Biochemist: The target is a DUF4259 domain-containing protein from Actinomycetes: MGTWGTGPFDSDTAEDFLDELEERPASQRVAVIENTFRAAIEAAGSPNAPVLPEEVVAAAAVVAANVPAGSSFSWNEEYPDITEWLMKPIMPDLALTAIRALEMTLPADGWFWRSWVDAGEREEAQATIDSLRSVLRLVGES

The starting binder is a nanobody: DVQLQESGGGLVQAGGSLRLSCAASGSISSFFLMGWWRQAPGKEREFVARILGGGSTYLADSVKGRFTISIDSAENTLALQMNRLKPEDTAVYYCFAYESGLYWGQGTQVTVSS

A model of the two together, with the target as the first chain:
Amino acid sequence: MGTWGTGPFDSDTAEDFLDELEERPASQRVAVIENTFRAAIEAAGSPNAPVLPEEVVAAAAVVAANVPAGSSFSWNEEYPDITEWLMKPIMPDLALTAIRALEMTLPADGWFWRSWVDAGEREEAQATIDSLRSVLRLVGES
Amino acid sequence: DVQLQESGGGLVQAGGSLRLSCAASGSISSFFLMGWWRQAPGKEREFVARILGGGSTYLADSVKGRFTISIDSAENTLALQMNRLKPEDTAVYYCFAYESGLYWGQGTQVTVSS
Repeated sequence: MGTWGTGPFDSDTAEDFLDELEERPASQRVAVIENTFRAAIEAAGSPNAPVLPEEVVAAAAVVAANVPAGSSFSWNEEYPDITEWLMKPIMPDLALTAIRALEMTLPADGWFWRSWVDAGEREEAQATIDSLRSVLRLVGES
Repeated sequence: DVQLQESGGGLVQAGGSLRLSCAASGSISSFFLMGWWRQAPGKEREFVARILGGGSTYLADSVKGRFTISIDSAENTLALQMNRLKPEDTAVYYCFAYESGLYWGQGTQVTVSS
């Protein structure tokens, strides 16, 4: 995998994923996002790992953009209508699944974080993930 | 109910080529994301390549320039063309795809001898 920037949409991988998601009918987007998370969760320790970390993060960021606490993140400006991409309300089960997918894909002491060259950029990327989880917890705990 | 079936695996000498195919019972071009992962014995799974429904591709750095992922619409298959194979490419290769459902195959063995 190549390196990606500190925001959830800062890699070619994330951008390609979101561009394809944007082209899908709105009625299909939640299922695609849920399947992205389920694929990541099922693949923990398994040979069937069909999704990239950047795609899991991008999908989580779409969910976060569609709840009130996450609708004003600055990176949402890269996709102007992203706050309207998903049918509302966002169900708690989807938010909890997103959190679990992030944790399984990006363990705090895992290889993905150790591969970063610049420690400052790594810390910013970790803070981005923490922000997403915090927003998602507000929905998952309701 | 979609089924994915891999084929094309086998034994090949280093420097050789193989073409893996993944057949689907439904229209393969309708999936959001399709791709290939591999796992060598005693190692963690490794991403190989994926293609989005719109045609955008991404390949792992370890296979760039050697592998090509594509959709063969006439055969309704996802393909992985593997050239200049190395012993390090030895693994079970898994096809996957999703849109409204999540699907994967049982895997096909690729063995590259020196």

Where do they meet?

Structural biologist: On a mostly helical face of the target, with an acidic patch at Asp16 and Glu20, a nonpolar patch formed by Phe17, Leu21 and Val32, polar groups at Arg24 and Asn35, and a loop around Pro50. All three binder CDRs and some framework residues take part. Numbering is sequential along each chain and follows no antibody scheme. All structures and binding changes here are computed, not measured.

Biochemist: What does Y98R do in the binder's CDR3?

Structural biologist: It gives a large predicted loss. Binder Tyr98 lies against target Asn35, Thr36 and Val51 and hydrogen-bonds to Thr36. With arginine, the complex cannot be placed reliably, so its contacts are unknown. A charge may be hard to accommodate in this partly nonpolar spot.

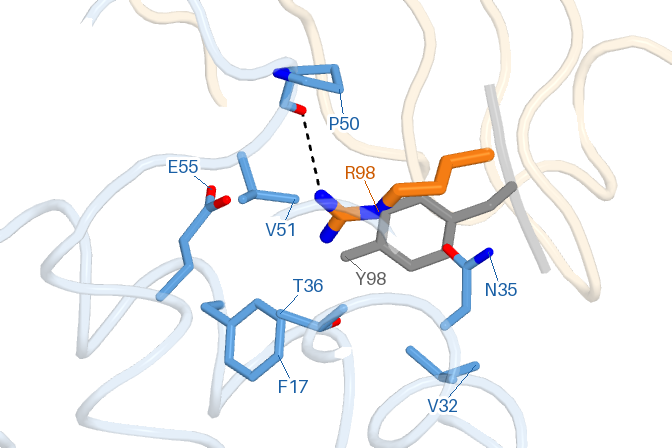
Y98R, with the old side chain gray, the new one orange, and target residues including Asn35, Thr36 and Val51 blue. Here and below, any dashes link polar atoms that lie close in one sampled model; the discussion ignores those that don't recur across predictions.

Biochemist: And L33D, in CDR1?

Structural biologist: The calculation strongly disfavors it. Binder Leu33 only grazes target Pro50 and Glu55, and the aspartate candidate has no dependable binding geometry. An acid near Glu55 could be repelled, though that is an inference.

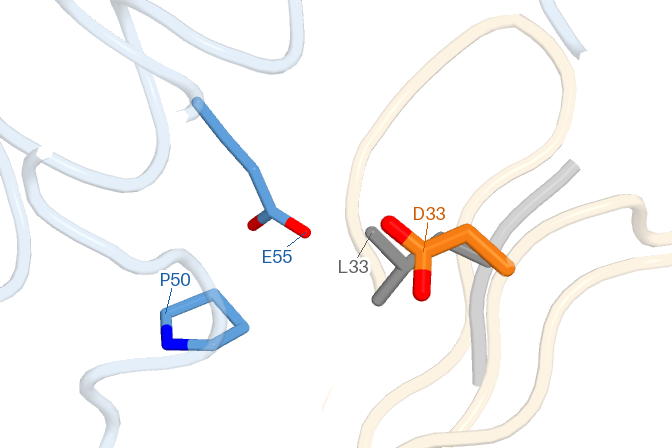
L33D laid onto the earlier design's pose, beside target Pro50 and Glu55.

Biochemist: How does Y98I fare?

Structural biologist: It is a predicted gain and becomes the incumbent, the design that further mutations build on. Binder Ile98 still rests on target Asn35, but gives up the tyrosine's contacts with Thr36 and Val51, hydrogen bond included. Those losses don't explain a gain; perhaps a compact, uncharged side chain fits more easily.

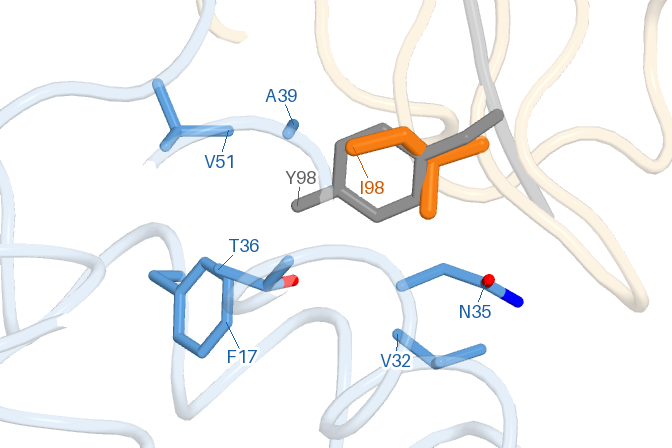
Y98I among target Val32, Asn35, Thr36, Ala39 and Val51.

Biochemist: What about E99D+S100V, next along CDR3?

Structural biologist: The pair is expected to enhance affinity, and both are carried forward. Binder Asp99 keeps the glutamate's salt bridge to target Arg24, and both positions keep their backbone hydrogen bonds to target Asn35. Val100 adds packing against target Gln28 and Ala31 that serine lacks. That extra nonpolar contact is a plausible reason, but the two mutations' effects can't be separated.

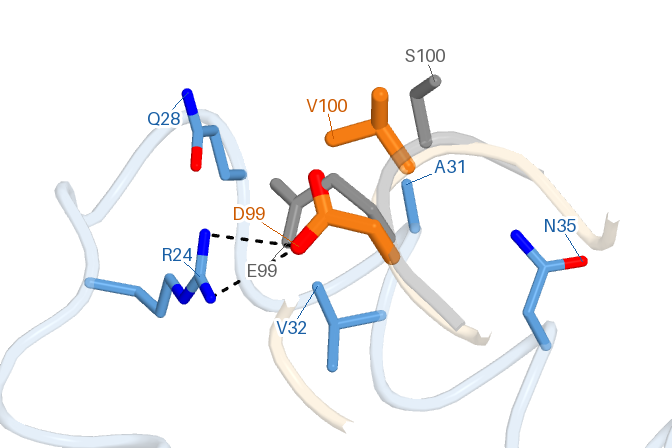
E99D+S100V with target Arg24, Gln28, Ala31, Val32 and Asn35.

Biochemist: What happens with L33W?

Structural biologist: A large loss is predicted. Where leucine brushes target Pro50, Val51 and Glu55, tryptophan presses against Val51. Elsewhere, binder Ser56 stops packing against target Asp16, and binder Leu102 leaves target Ala39. The bulky ring may make its contact by shifting the rest of the interface.

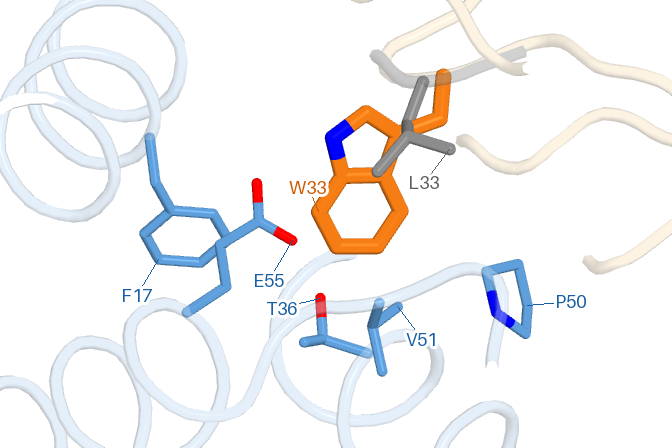
L33W with target Phe17, Thr36, Pro50, Val51 and Glu55.

Biochemist: And L52D+G101W, in CDR2 and CDR3?

Structural biologist: That candidate is disfavored by the calculation. Binder Leu52 leans on target Asp16, whereas aspartate loses that contact and puts a negative charge near target Glu20. Binder Trp101, like the glycine, hardly reaches target Asn35. Nearby contacts rearrange, and binder Ser56 loses its hydrogen bond to Asp16. Repulsion is a reasonable suspect, although neither mutation is isolated.

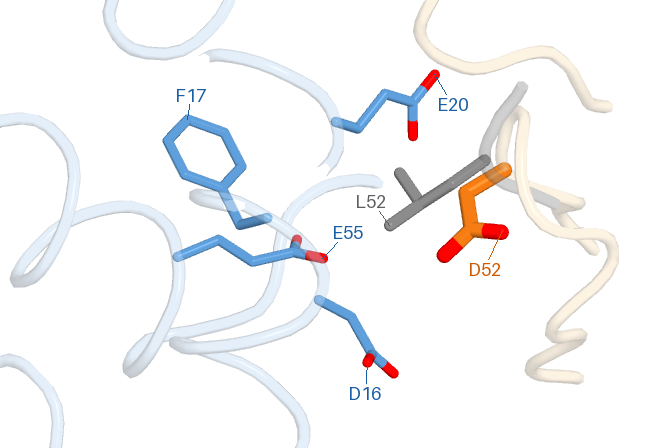
L52D beside target Asp16, Phe17, Glu20 and Glu55.

Biochemist: What does G101Y do?

Structural biologist: Predicted affinity is essentially unchanged, so the incumbent stays. Tyrosine only skims target Asn35, as glycine does. Binder Arg50 and Ala60 gain contacts with target Pro50 and Asn48, while the losses include binder Leu102's packing against target Arg38 and Ala39. These shifts may cancel.

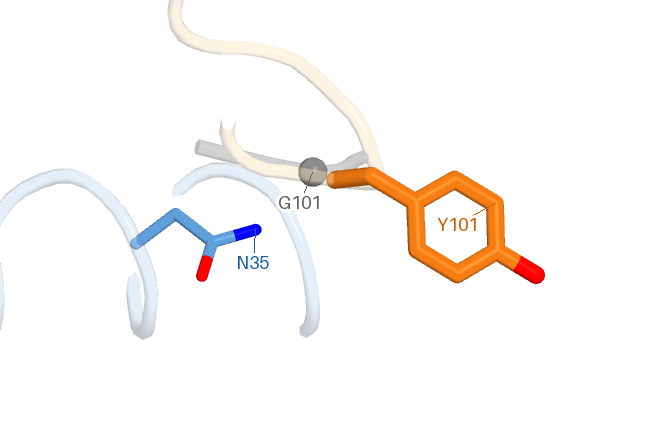
G101Y beside target Asn35.

Biochemist: How about L52N?

Structural biologist: It comes out level in the calculation and isn't kept. Asparagine gives up the leucine's packing and sits at the fringe of target Asp16 and Glu20, while a backbone hydrogen bond to Glu20 passes from binder Gly54 to Gly53. The leucine's contact therefore seems dispensable. Tolerance of a neutral amide also fits the idea that the similarly sized aspartate suffers from its charge.

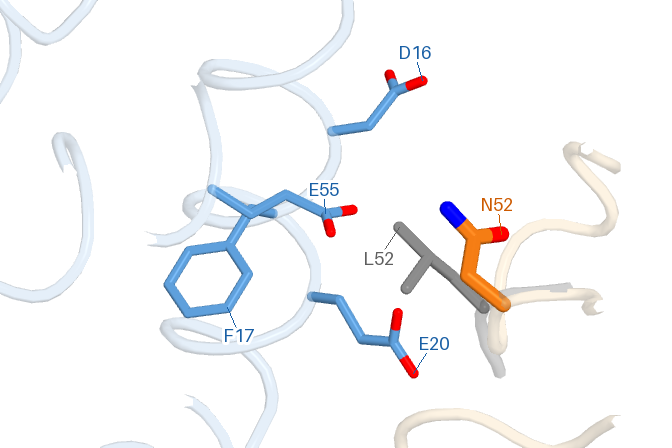
L52N with target Asp16, Phe17, Glu20 and Glu55.

Biochemist: And L52P+Y58L, both in CDR2?

Structural biologist: Together they are expected to reduce affinity. Binder Leu58 keeps the tyrosine's contact with the target's Leu52, but binder Pro52 makes no lasting contact. Binder Ser56 loses its hold on target Asp16, and framework Phe47 leaves target Ala49. Since asparagine is tolerated at binder position 52, proline may be distorting the loop, though Y58L could contribute too.

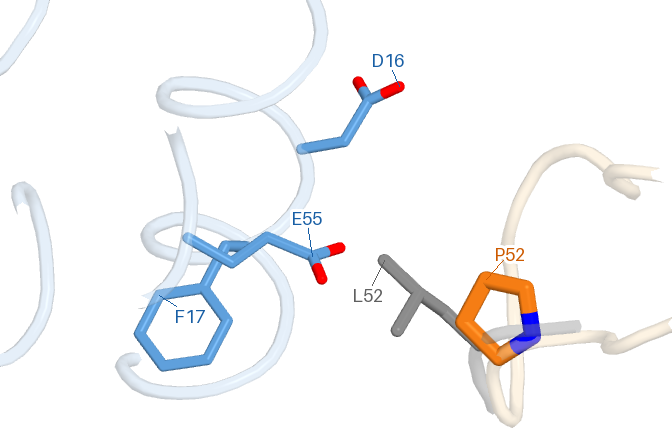
L52P near target Asp16, Phe17 and Glu55.

Biochemist: What about F96S, at the base of CDR3?

Structural biologist: The result is a predicted loss. Binder Phe96 lies against target Pro50, a common pairing of aromatic and proline rings, and serine has no stable contact to replace it. Binder Val100 also loses its backbone hydrogen bond to target Asn35, and Leu102 comes off target Asn35 and Arg38. The ring may both cover the proline and brace CDR3.

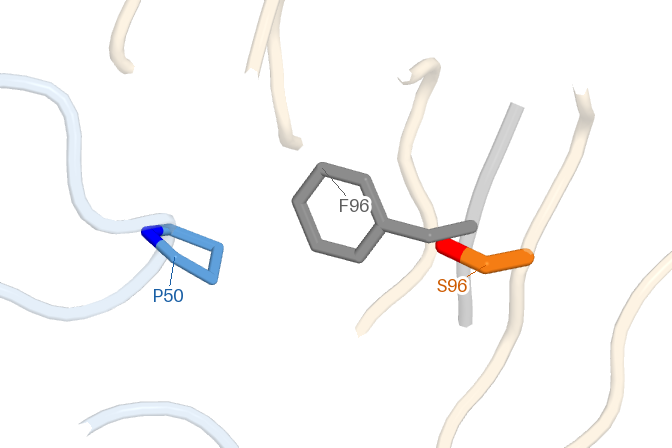
F96S beside target Pro50.

Biochemist: How does G53P do in CDR2?

Structural biologist: The calculation disfavors it. Proline packs against target Glu20, which glycine scarcely meets, but binder Phe31 loses its backbone hydrogen bond to target Arg24, and binder Leu102 leaves target Arg38. Restricting a flexible glycine backbone may cost more than the new contact returns.

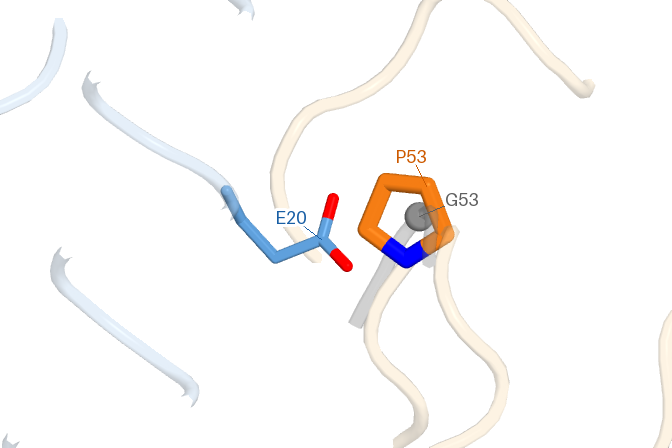
G53P beside target Glu20.

Biochemist: And L33V+G101S?

Structural biologist: Affinity is expected to fall sharply. Valine loses even the leucine's light contacts with target Pro50, Val51 and Glu55. Binder Ser101 stays marginal to target Asn35, and Leu102 loses target Arg38 and Ala39. The other results at position 33 make valine the likelier cause, perhaps because leucine's shape supports the binding surface, but this pair can't establish that.

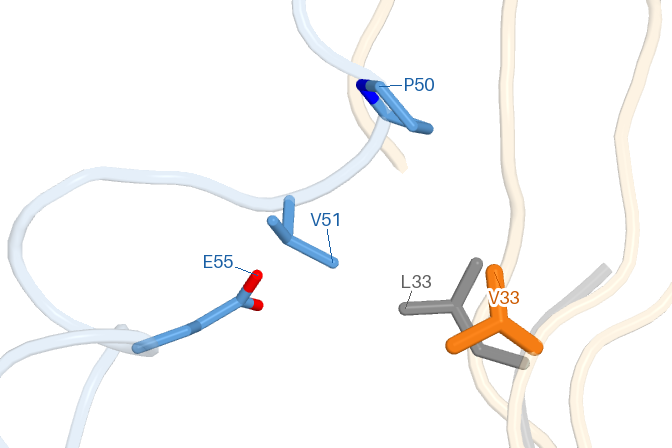
L33V with target Pro50, Val51 and Glu55.

Biochemist: What does F32Y do in CDR1?

Structural biologist: It brings a large predicted loss. Binder Phe32 nestles among target Phe17, Glu20, Leu21, Arg24 and Val32. Tyrosine no longer packs against Leu21 or Arg24, and binder Ile98 slips off target Asn35. The pocket appears too snug or too nonpolar for an added hydroxyl.

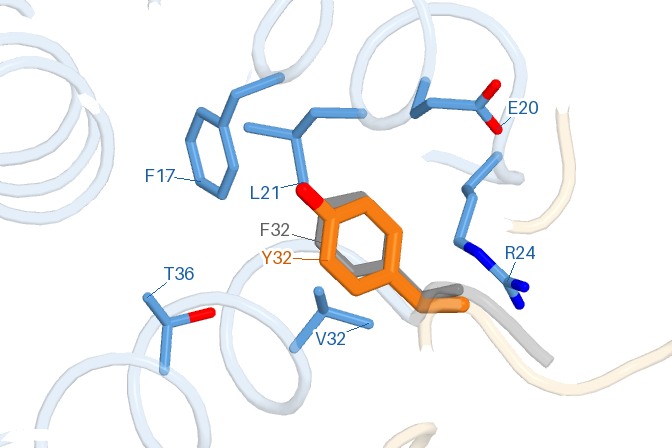
F32Y among target Phe17, Glu20, Leu21, Arg24 and Val32.

Biochemist: And S30T, in the same loop?

Structural biologist: No real change is predicted, and the incumbent keeps serine. Both residues make a backbone hydrogen bond to target Arg24, so the extra methyl group probably has little to act on.

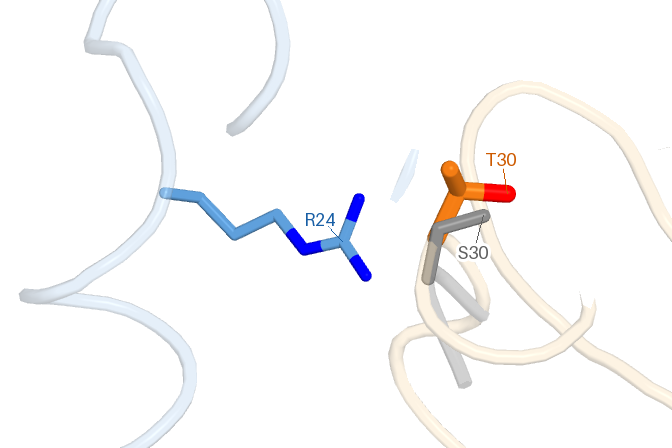
S30T beside target Arg24.

Biochemist: How does F32S fare?

Structural biologist: It is strongly disfavored by the calculation. Serine still touches target Glu20 and Arg24 and adds a hydrogen bond to Arg24, but loses Phe17, Leu21 and Val32. Binder Phe31's backbone bond to Arg24 also goes, as does Phe47's contact with target Ala49. A new polar bond seems a poor trade for filling the nonpolar pocket.

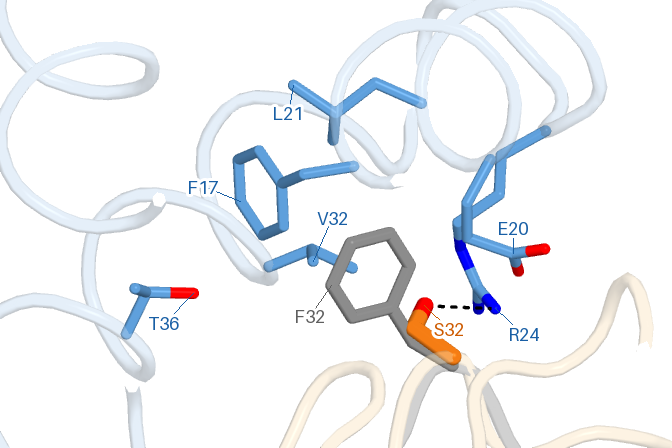
F32S with target Phe17, Glu20, Leu21, Arg24 and Val32.

Biochemist: What about F31L, also in CDR1?

Structural biologist: The calculation favors it, and it joins the incumbent. Binder Leu31 loses the phenylalanine's backbone hydrogen bond to target Arg24 and only brushes Glu20 and Arg24. Farther off, binder Arg50 gains packing against target Pro50 and a hydrogen bond to its backbone, while binder Leu102 leaves target Arg38 and Ala39. The local contacts don't account for the gain; the binder may settle differently as a whole.

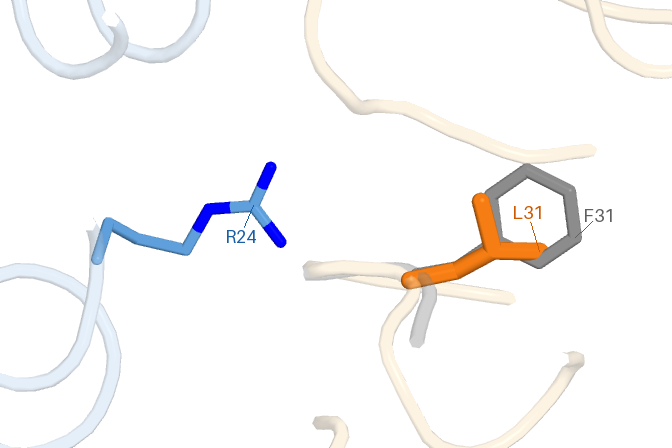
F31L beside target Arg24.

Biochemist: And S30L?

Structural biologist: Predicted affinity holds steady, so the mutation isn't adopted. Leucine keeps the serine's backbone hydrogen bond to target Arg24 and adds no packing. As with threonine, the side chain seems to matter little here.

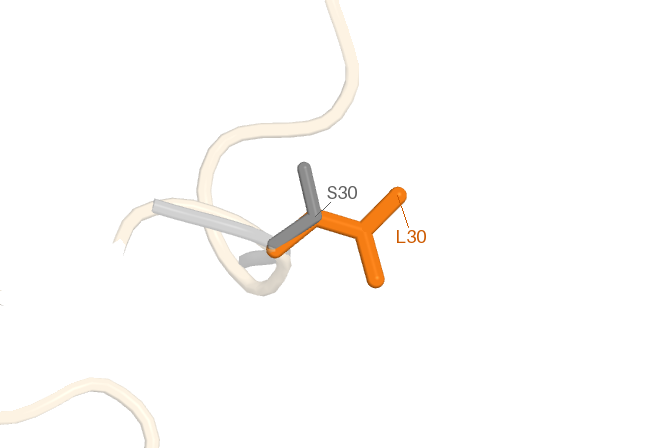
S30L, with no target residue close enough to be drawn.

Biochemist: What happens with F32E?

Structural biologist: It is expected to reduce affinity greatly. Glutamate forms a salt bridge with target Arg24 and still touches Phe17, Glu20 and Val32, but loses the ring's contact with Leu21. Binder Arg50 also loses its hydrogen bond to the backbone of target Pro50. Burying a carboxylate in a nonpolar pocket beside Glu20 probably outweighs the salt bridge.

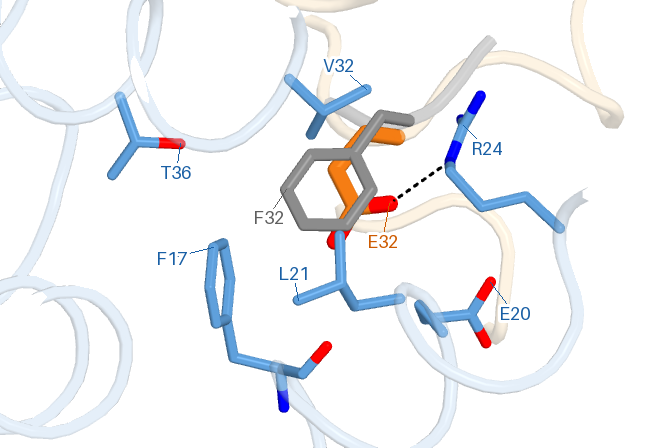
F32E among target Phe17, Glu20, Leu21, Arg24 and Val32.

Biochemist: Which design comes out best overall?

Structural biologist: The one carrying F31L+Y98I+E99D+S100V, with a large predicted gain over the start and a confidently modelled interface. Its sequence is: DVQLQESGGGLVQAGGSLRLSCAASGSISSLFLMGWWRQAPGKEREFVARILGGGSTYLADSVKGRFTISIDSAENTLALQMNRLKPEDTAVYYCFAIDVGLYWGQGTQVTVSS

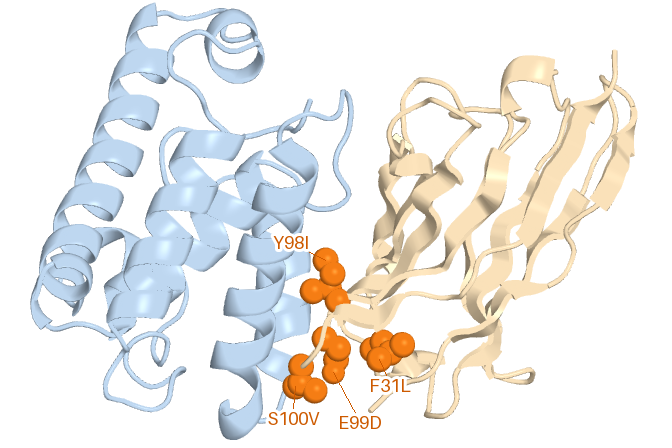
The final complex, with the target pale blue, the binder pale orange, and side chains that differ from the start as orange spheres.

Biochemist: So what does this target want from a binder?

Structural biologist: The predictions favor phenylalanine at binder position 32, filling the pocket at target Phe17, Leu21 and Val32, and at position 96, against target Pro50. They also favor keeping binder Leu33, despite its light contacts. Along the target helix bearing Asn35, they prefer a compact, nonpolar Ile98, followed by the Asp99 and Val100 pair, which supplies an acid for target Arg24 and a small hydrophobic group for target Gln28 and Ala31. Leucine is preferred to phenylalanine at binder position 31.

Around these, the modelled interface pairs binder Arg50 with target Glu55, binder Ser56 with target Asp16, and framework Trp37 and Phe47 with the target's Pro50 loop, although no candidate changes those binder residues. Binder position 30 tolerates threonine or leucine, 52 asparagine, and 101 tyrosine, without predicted benefit.

The predictions argue against polar or charged groups at binder position 32, aspartate or tryptophan at 33, serine at 96, arginine at 98 and proline at 53. Less certainly, they disfavor valine at 33 and an acid or proline at 52. On this surface, they favor preserving a close nonpolar fit over trading it for an extra hydrogen bond or salt bridge.